# Side-chain changes in a minibinder against human C8orf82

The target was the human UPF0598 protein C8orf82.

Target sequence: MWPPCGTLRTLALARSRGARACSGDGGVSYTQGQSPEPRTREYFYYVDHQGQLFLDDSKMKNFITCFKDPQFLVTFFSRLRPNRSGRYEAAFPFLSPCGRERNFLRCEDRPVVFTHLLTADHGPPRLSYCGGGEALAVPFEPARLLPLAANGRLYHPAPERAGGVGLVRSALAFELSACFEYGPGAPALPSHVRWQGRRLALTMDLAPLLLAARSP

Starting minibinder sequence: GLEALLAEVEATIAEVEAVMAEDLVSEANLRMAERLRKKLKRLRRRLKRIIANGSPEEEAVVGEIYKTLFQWRMFLQGLLSDHRQRQ

Structure prediction before any mutation:
């Protein structure tokens, strides 16, 4: 049984001590726990490029202040969807509902950040994201890896409800980059990935989706 | 061109050396940065030879340079994140 969303958030808010709305992208104003309607509460979150989840107004965003409880993370990210609430849609493109709570999310890059490659003796590899282990994982599709060489970032298909494209966190991307091969004609980008004894052409089919998602 | 790529390799080596001089870089990160620096310096020498003399290995060397530059950029993001988390 997963814990209620409010329990872990209550502990985090107590540690932040009634943070006043003064942060966020573009100077958006809010208060954690605000109630714009009866029996409705709104909370504001941020996910960084390492896949760590924070309260958006946390003064320090580091390992100490991020949410770590696996059950909370699975609940949060499994419910994540585009923010179509009519509230804060520009600043917080994603929402994780919990009952009548609206849990808004903005991200440094993508709301899904793959952190681990999961392998088993008898099964296809999978990528897990945002600390969710096997509960938050997708099939690994090496031919669909999308490198953006200029910024050192690597992307992979993610659940459509969470934007369709996820970021591979830097440490994992570094490991996977060993498998890339560069061919003639496209000197700045790899053309192939070598995986499990096969040489696979990179499809680049995520590029239009990523460009649309990164548009302000 | 190959001259522009050489300039990018030179700039990257300078960046690696600046990062290695930072007080807050862990021993493990220093060792990885040193490995990448050495690899970039070897690739720089090969690129200079290719620019001067040509080589049938040009495509392979250029590809390895781009791969190494990409790997450095990925590593740097993690290193900058580690630095932020120690503050």

All structures and binding effects described here, however plausible, were computed rather than measured.

## Phenylalanine 75 to methionine

For the phenylalanine 75 to methionine mutant, predicted affinity fell sharply from that of the starting design, the initial baseline. Phe75, on the binder's third helix, had rested against target Phe174, and the mutant could not be placed reliably on the target. A flexible chain was apparently a poor substitute for ring-to-ring packing.

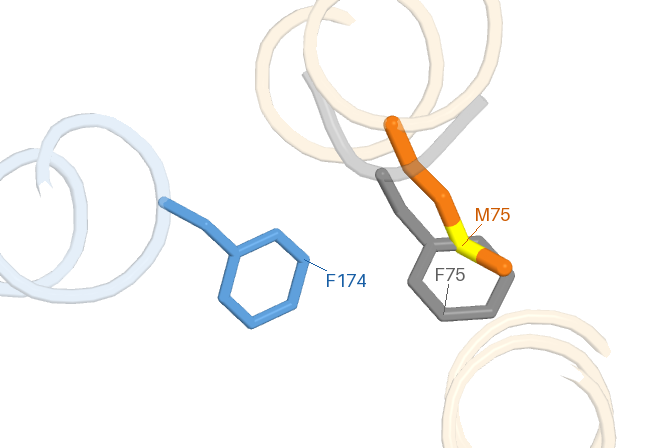
Phenylalanine 75 (gray) to methionine (orange), with target Phe174 (blue). Dashes in these pictures mark polar contacts in a single prediction; only those that persist from model to model count as bonds in the text.

## Glutamine 71 to serine

After glutamine 71 was changed to serine, the binder was predicted to bind far more loosely. Gln71, a helical turn before binder Phe75, had touched target Phe174 and hydrogen-bonded to target Ser177. No dependable complex emerged with serine, which may have been too short to reach these partners.

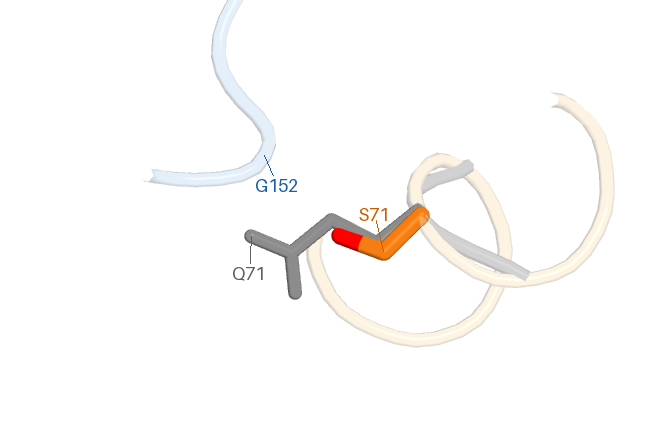
Glutamine 71 to serine, with target Gly152 and the old binder overlaid on the new pose.

## Glutamate 59 to alanine

The glutamate 59 to alanine mutant was expected to bind less avidly than the baseline. Early in the third helix, Glu59 had lain against target Pro184, whereas alanine made no lasting contact. The loss of either reach or charge could have been responsible.

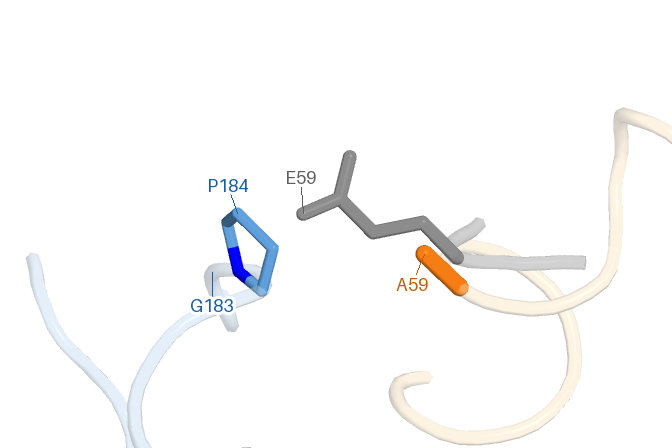
Glutamate 59 to alanine, with target Gly183 and Pro184.

## Tyrosine 66 to methionine

For the tyrosine 66 to methionine mutant, predicted affinity improved slightly, and it became the baseline. This third-helix position kept its contact with target Tyr182 but exchanged Pro187 and Ala188 for Ala186 in the same loop. The binder shifted, bringing its Leu36 onto target Phe174 and drawing its Met74 away. Methionine's flexibility may have permitted a marginally better fit.

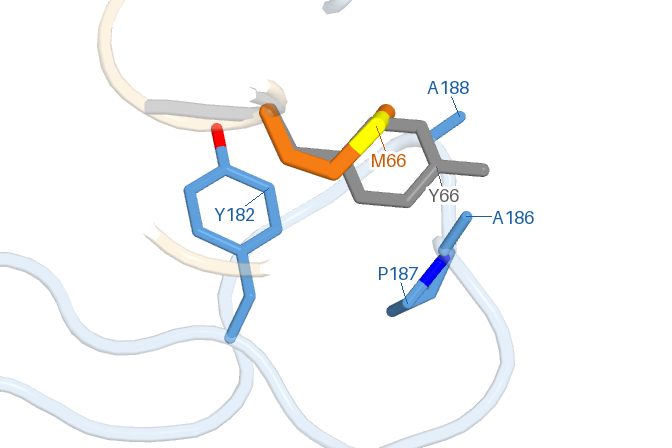
Tyrosine 66 to methionine, overlaid in the new pose, with target Tyr182, Ala186, Pro187 and Ala188.

## Arginine 84 to aspartate

After arginine 84 was changed to aspartate, modelled binding was much looser. Near the binder's C-terminus, Arg84 had sat close to the like-charged target Arg153, so an acid might have seemed suitable. Instead, Asp84 only grazed target Ala14, Arg15 and Asn62, and the binder shifted, losing contacts with target Phe174 and Ala186. Repulsion from target Asp48, arginine's salt-bridge partner in the starting design, was one possible cause.

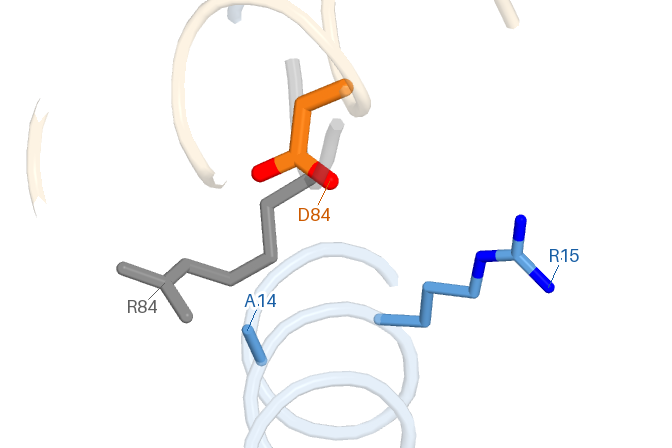
Arginine 84 to aspartate, overlaid in the new pose, with target Ala14 and Arg15.

## Glutamate 22 to alanine, phenylalanine 70 to aspartate, serine 81 to tryptophan

The mutant combining glutamate 22 to alanine, phenylalanine 70 to aspartate and serine 81 to tryptophan was expected to bind far less avidly. Binder Phe70 had packed against target Pro147, Leu148 and Gly152, and binder Ser81 had hydrogen-bonded to target Arg153. In a different pose, the binder's Asp70, Trp81 and loop residue Ala22 met target Tyr182, Asn151 and Ala14, respectively. Placing a charge at a nonpolar site was probably costly, although that change was not isolated.

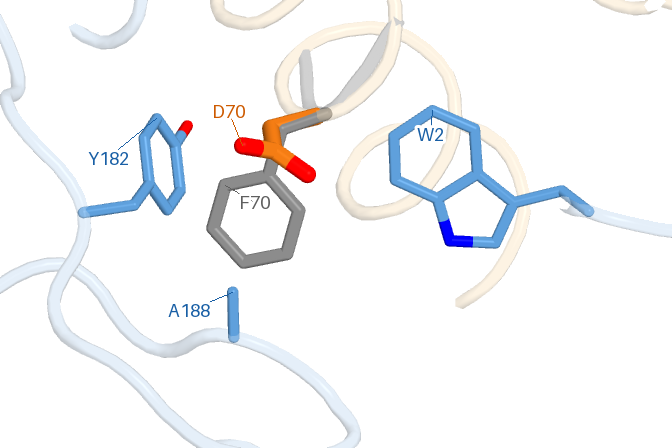
Phenylalanine 70 to aspartate, overlaid in the new pose, with target Trp2, Tyr182 and Ala188.

## Methionine 66 to valine, aspartate 82 to threonine, glutamine 85 to tyrosine

With methionine 66 to valine, aspartate 82 to threonine and glutamine 85 to tyrosine, predicted affinity declined steeply. Val66 still touched target Tyr182, but Thr82 lost aspartate's hydrogen bonds to target His49 and Gln50. Tyr85 kept a bond to target Asp48 and added packing against Phe54, while giving up bonds to target His49 and the Lys61 backbone. The thinner polar network or valine's low helix propensity could have explained the decline.

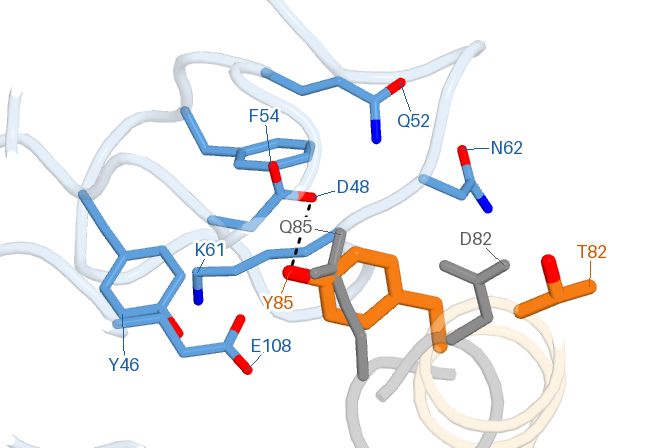
Glutamine 85 to tyrosine and aspartate 82 to threonine, with target Asp48, Phe54, Lys61 and Asn62.

## Glutamate 59 to tryptophan

After glutamate 59 was changed to tryptophan, the binder was predicted to bind more loosely. In this baseline Glu59 had merely brushed target Gly183 and Pro184. The indole settled against target Pro184 and Gly185, but the pose shifted and binder Phe75 left target Phe174. Peripheral packing seemed to have come at the expense of a central contact.

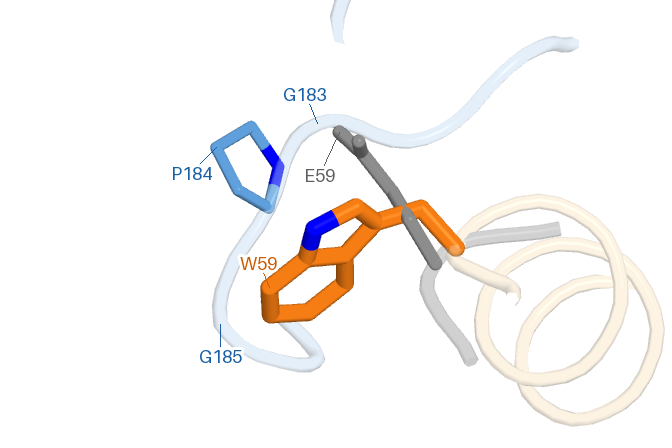
Glutamate 59 to tryptophan, with target Gly183, Pro184 and Gly185.

## Leucine 36 to phenylalanine, glutamate 59 to phenylalanine, methionine 66 to tyrosine

The mutant carrying leucine 36 to phenylalanine, glutamate 59 to phenylalanine and methionine 66 to tyrosine was predicted, with some doubt, to bind less avidly. Phe36, on the second helix, touched target Phe174 as leucine had. Phe59 lay against target Pro184, and Tyr66 regained target Pro187 and Ala188, while binder Met32 lost target Phe174. No single change could be blamed, although the result was consistent with a preference for glutamate at position 59.

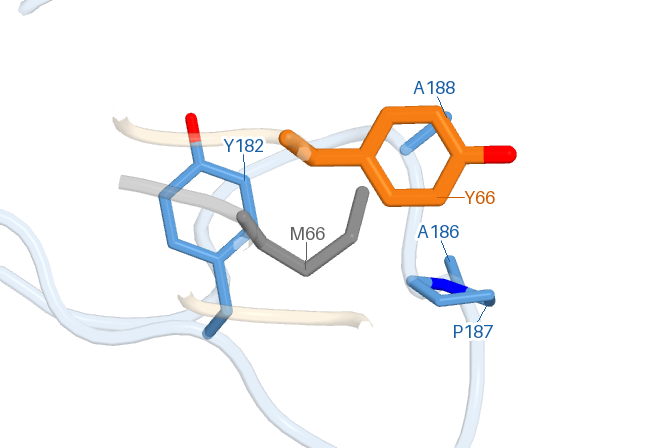
Methionine 66 to tyrosine, with target Tyr182, Ala186, Pro187 and Ala188.

## Serine 81 to arginine

For the serine 81 to arginine mutant, computed affinity dropped greatly. Ser81, late in the third helix, had fitted against target His49 and hydrogen-bonded to target Arg153. With arginine, no convincing binding arrangement was found, perhaps because a long cationic side chain crowded the site and repelled the target's arginine.

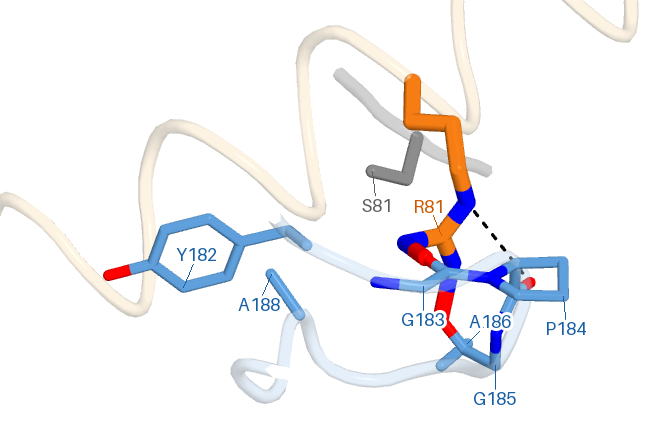
Serine 81 to arginine, overlaid in the new pose, with target Tyr182 through Ala186 and Ala188.

## Methionine 66 to tyrosine, leucine 69 to phenylalanine, methionine 74 to isoleucine

After the changes methionine 66 to tyrosine, leucine 69 to phenylalanine and methionine 74 to isoleucine, the binder was predicted to bind more tightly, and all three entered the baseline. Met74 had touched target Ala173 and Ser177, whereas Ile74 nestled among target Gly152, Ser170, Ala173 and Phe174. Tyr66 hydrogen-bonded to the backbone of target Ala186, while position 69 made no stable contact before or after. Isoleucine's branched shape may have suited the site, but the contributions of these third-helix changes could not be separated.

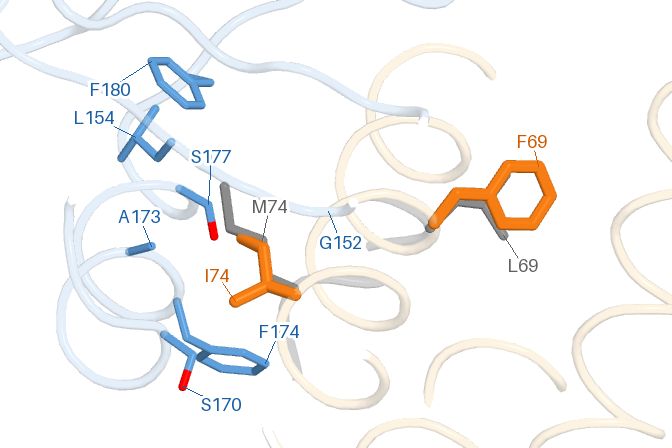
Methionine 74 to isoleucine and leucine 69 to phenylalanine, with target Gly152, Ser170, Ala173 and Phe174.

## Glutamine 77 to asparagine

The glutamine 77 to asparagine mutant was expected to bind less avidly than the new baseline. Gln77, on the third helix, had leaned on target Asn151, and the shorter amide hydrogen-bonded to the backbone of target Asn151 and Gly152. However, the binder shifted, separating its Leu36 from target Phe174 and its Gln71 from target Ser177. These losses may have outweighed the new bonds.

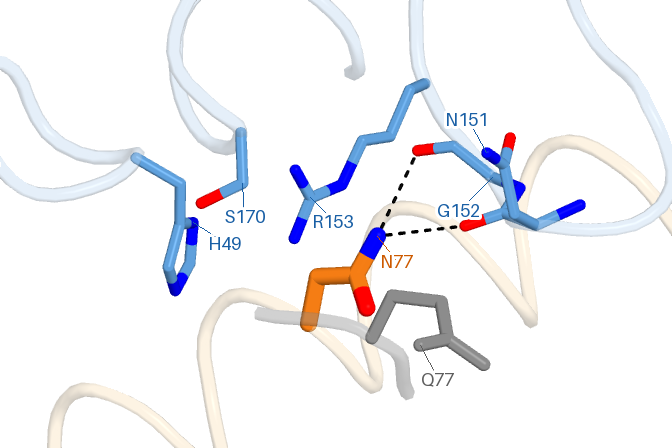
Glutamine 77 to asparagine, with target Asn151, Gly152 and Arg153.

## Alanine 18 to tyrosine, valine 62 to leucine, glutamine 85 to tyrosine

With alanine 18 to tyrosine, valine 62 to leucine and glutamine 85 to tyrosine, predicted affinity fell markedly. Tyr18 gave the first helix a contact with target Leu8, Leu62 lost valine's contact with target Ala186, and Tyr85 traded a hydrogen bond to target Asp48 for packing against Thr10 and Leu11. Binder Met32 and Leu36 both left target Phe174. Contacts with the target's N-terminal segment appeared to be poor compensation.

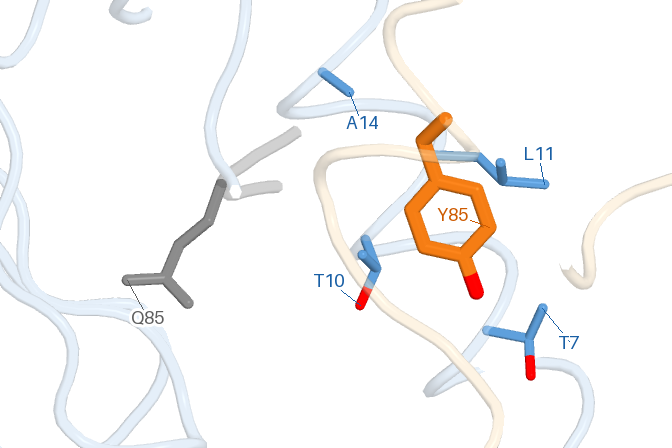
Glutamine 85 to tyrosine, overlaid in the new pose, with target Thr7, Thr10, Leu11 and Ala14.

## Leucine 80 to phenylalanine

After leucine 80 was changed to phenylalanine, the binder was predicted to bind much as before, and leucine was retained. Leu80, on the third helix, had touched target Leu11, whereas the ring found no consistent partner. Binder Gln77 gained a hydrogen bond to target Arg153 as binder Leu36 lost target Phe174, so gains and losses may have cancelled.

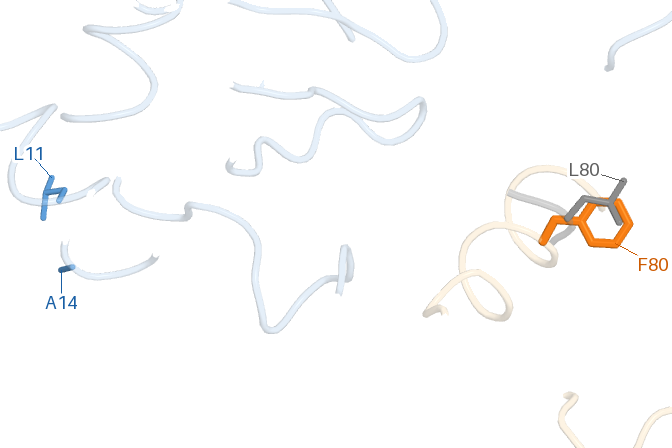
Leucine 80 to phenylalanine, with target Leu11 and Ala14.

## Leucine 24 to tryptophan

The leucine 24 to tryptophan mutant was expected to bind more avidly and became the baseline. Neither side chain at this binder loop position made persistent contact with the target, and binder Ser81 lost a hydrogen bond to target Glu108. The contacts did not explain the gain.

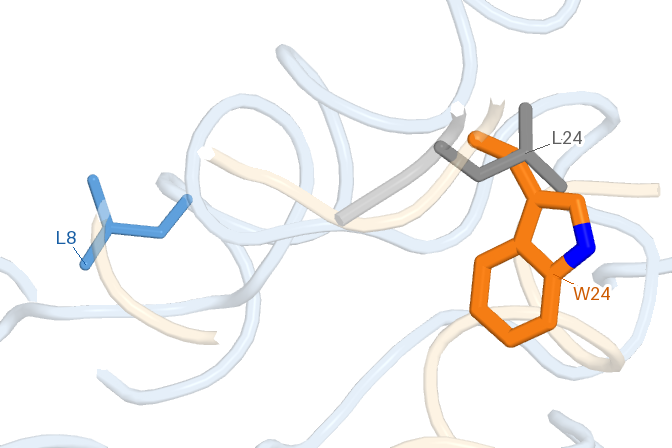
Leucine 24 to tryptophan, with target Leu8.

## Glutamate 57 to aspartate, tyrosine 66 to leucine, glutamine 77 to tyrosine

With glutamate 57 to aspartate, tyrosine 66 to leucine and glutamine 77 to tyrosine, predicted affinity held roughly steady, and the baseline stood. Binder position 57 stayed out of the interface, and Leu66 preserved packing against target Tyr182. Tyr77 lay against target Asn151, giving up glutamine's hydrogen bond to target Arg153. Binder Lys67 lost its bond to the backbone of target Phe180, a loss possibly offset by new contacts elsewhere.

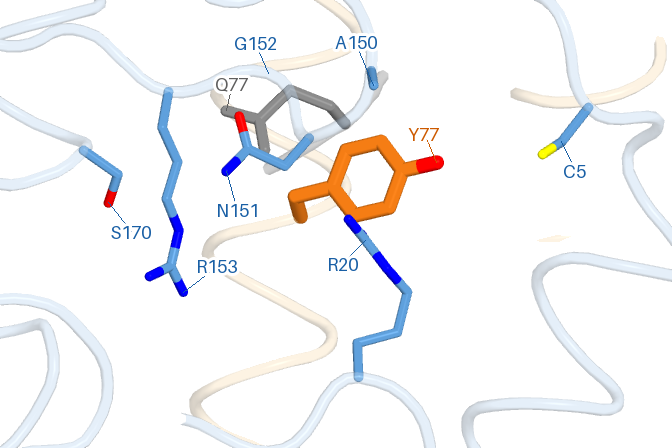
Glutamine 77 to tyrosine, with target Asn151, Gly152 and Arg153.

## Glutamine 77 to aspartate

After glutamine 77 was changed to aspartate, modelled binding was about as before, and the change was not kept. A salt bridge to target Arg153 replaced glutamine's hydrogen bond to the same residue. The added attraction may only have repaid the cost of shortening the side chain and stripping water from a charge.

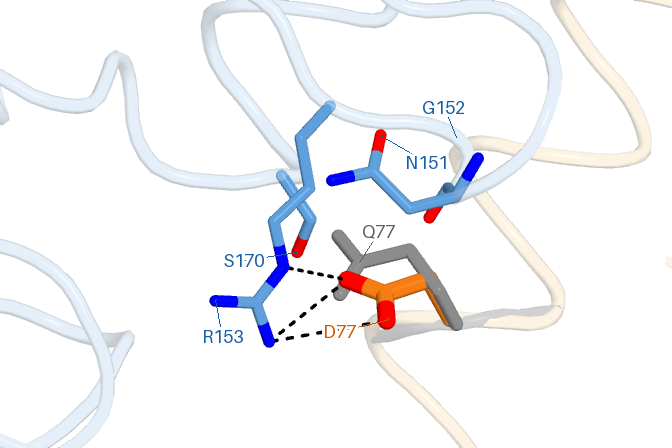
Glutamine 77 to aspartate, with target Asn151, Gly152, Arg153 and Ser170.

## Isoleucine 74 to asparagine

The isoleucine 74 to asparagine mutant was expected to bind about as well as the baseline, which kept isoleucine. Asn74 retained much of the packing, though not with target Ala173, and hydrogen-bonded to the backbone of target Gly152 and Ser170. These bonds may have balanced the contacts that binder Phe70 lost with target Ala149 and Phe180, and binder Phe75 with target Phe174.

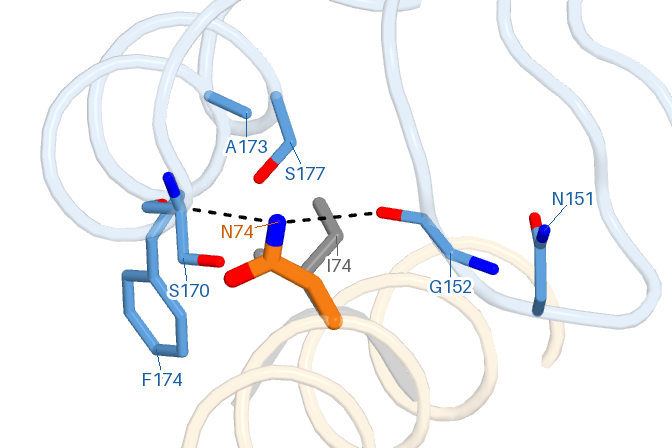
Isoleucine 74 to asparagine, with target Gly152, Ser170, Ala173 and Phe174.

## The resulting design and the target's preferences

The best design differed from the start by leucine 24 to tryptophan, leucine 69 to phenylalanine and methionine 74 to isoleucine, position 66 having returned to tyrosine. It was predicted to bind far better than the starting design.

Final sequence: GLEALLAEVEATIAEVEAVMAEDWVSEANLRMAERLRKKLKRLRRRLKRIIANGSPEEEAVVGEIYKTFFQWRIFLQGLLSDHRQRQ

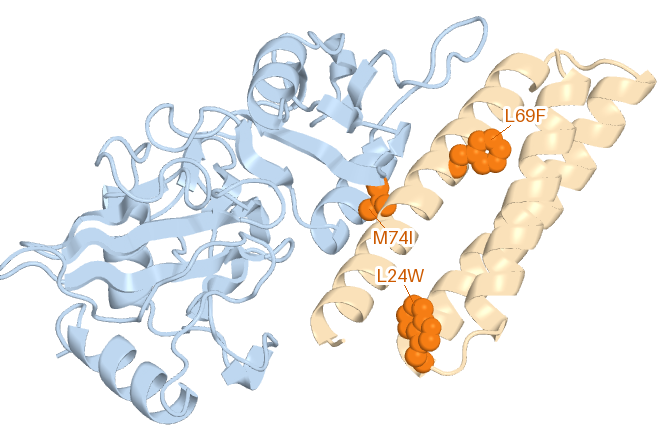
The final complex, with the target pale blue, the binder pale orange and side chains differing from the start as orange spheres.

The predictions favored an interface carried by the binder's third helix, with a largely nonpolar center. Binder Phe70 lay against target Pro147, Ala149 and Phe180, while binder Met32, Leu36, Gln71, Ile74 and Phe75 gathered around target Phe174. Glutamine was preferred at 71 and an aromatic ring at 75, whereas 74 accepted either isoleucine or an asparagine that bonded to backbone. Binder Trp24 was also favored, for no evident reason.

Toward the target loop bearing Tyr182, the predictions favored binder Glu59 and a sizeable hydrophobic side chain at 66, beside the backbone hydrogen bonds made by binder Lys67. At the helix's other end they favored polar residues: glutamine or aspartate at 77 and a small serine at 81 facing target Arg153, Asp82 facing target His49 and Gln50, and Gln85 facing target Asp48 and Lys61.

The predictions argued against methionine at binder position 75, serine at 71, asparagine at 77, arginine at 81 and aspartate at 84. Aspartate at 70, tryptophan at 81 and tyrosine at 85 were also suspect, although tried only in combination. More generally, new contacts at the rim were not favored when they displaced packing around target Phe174.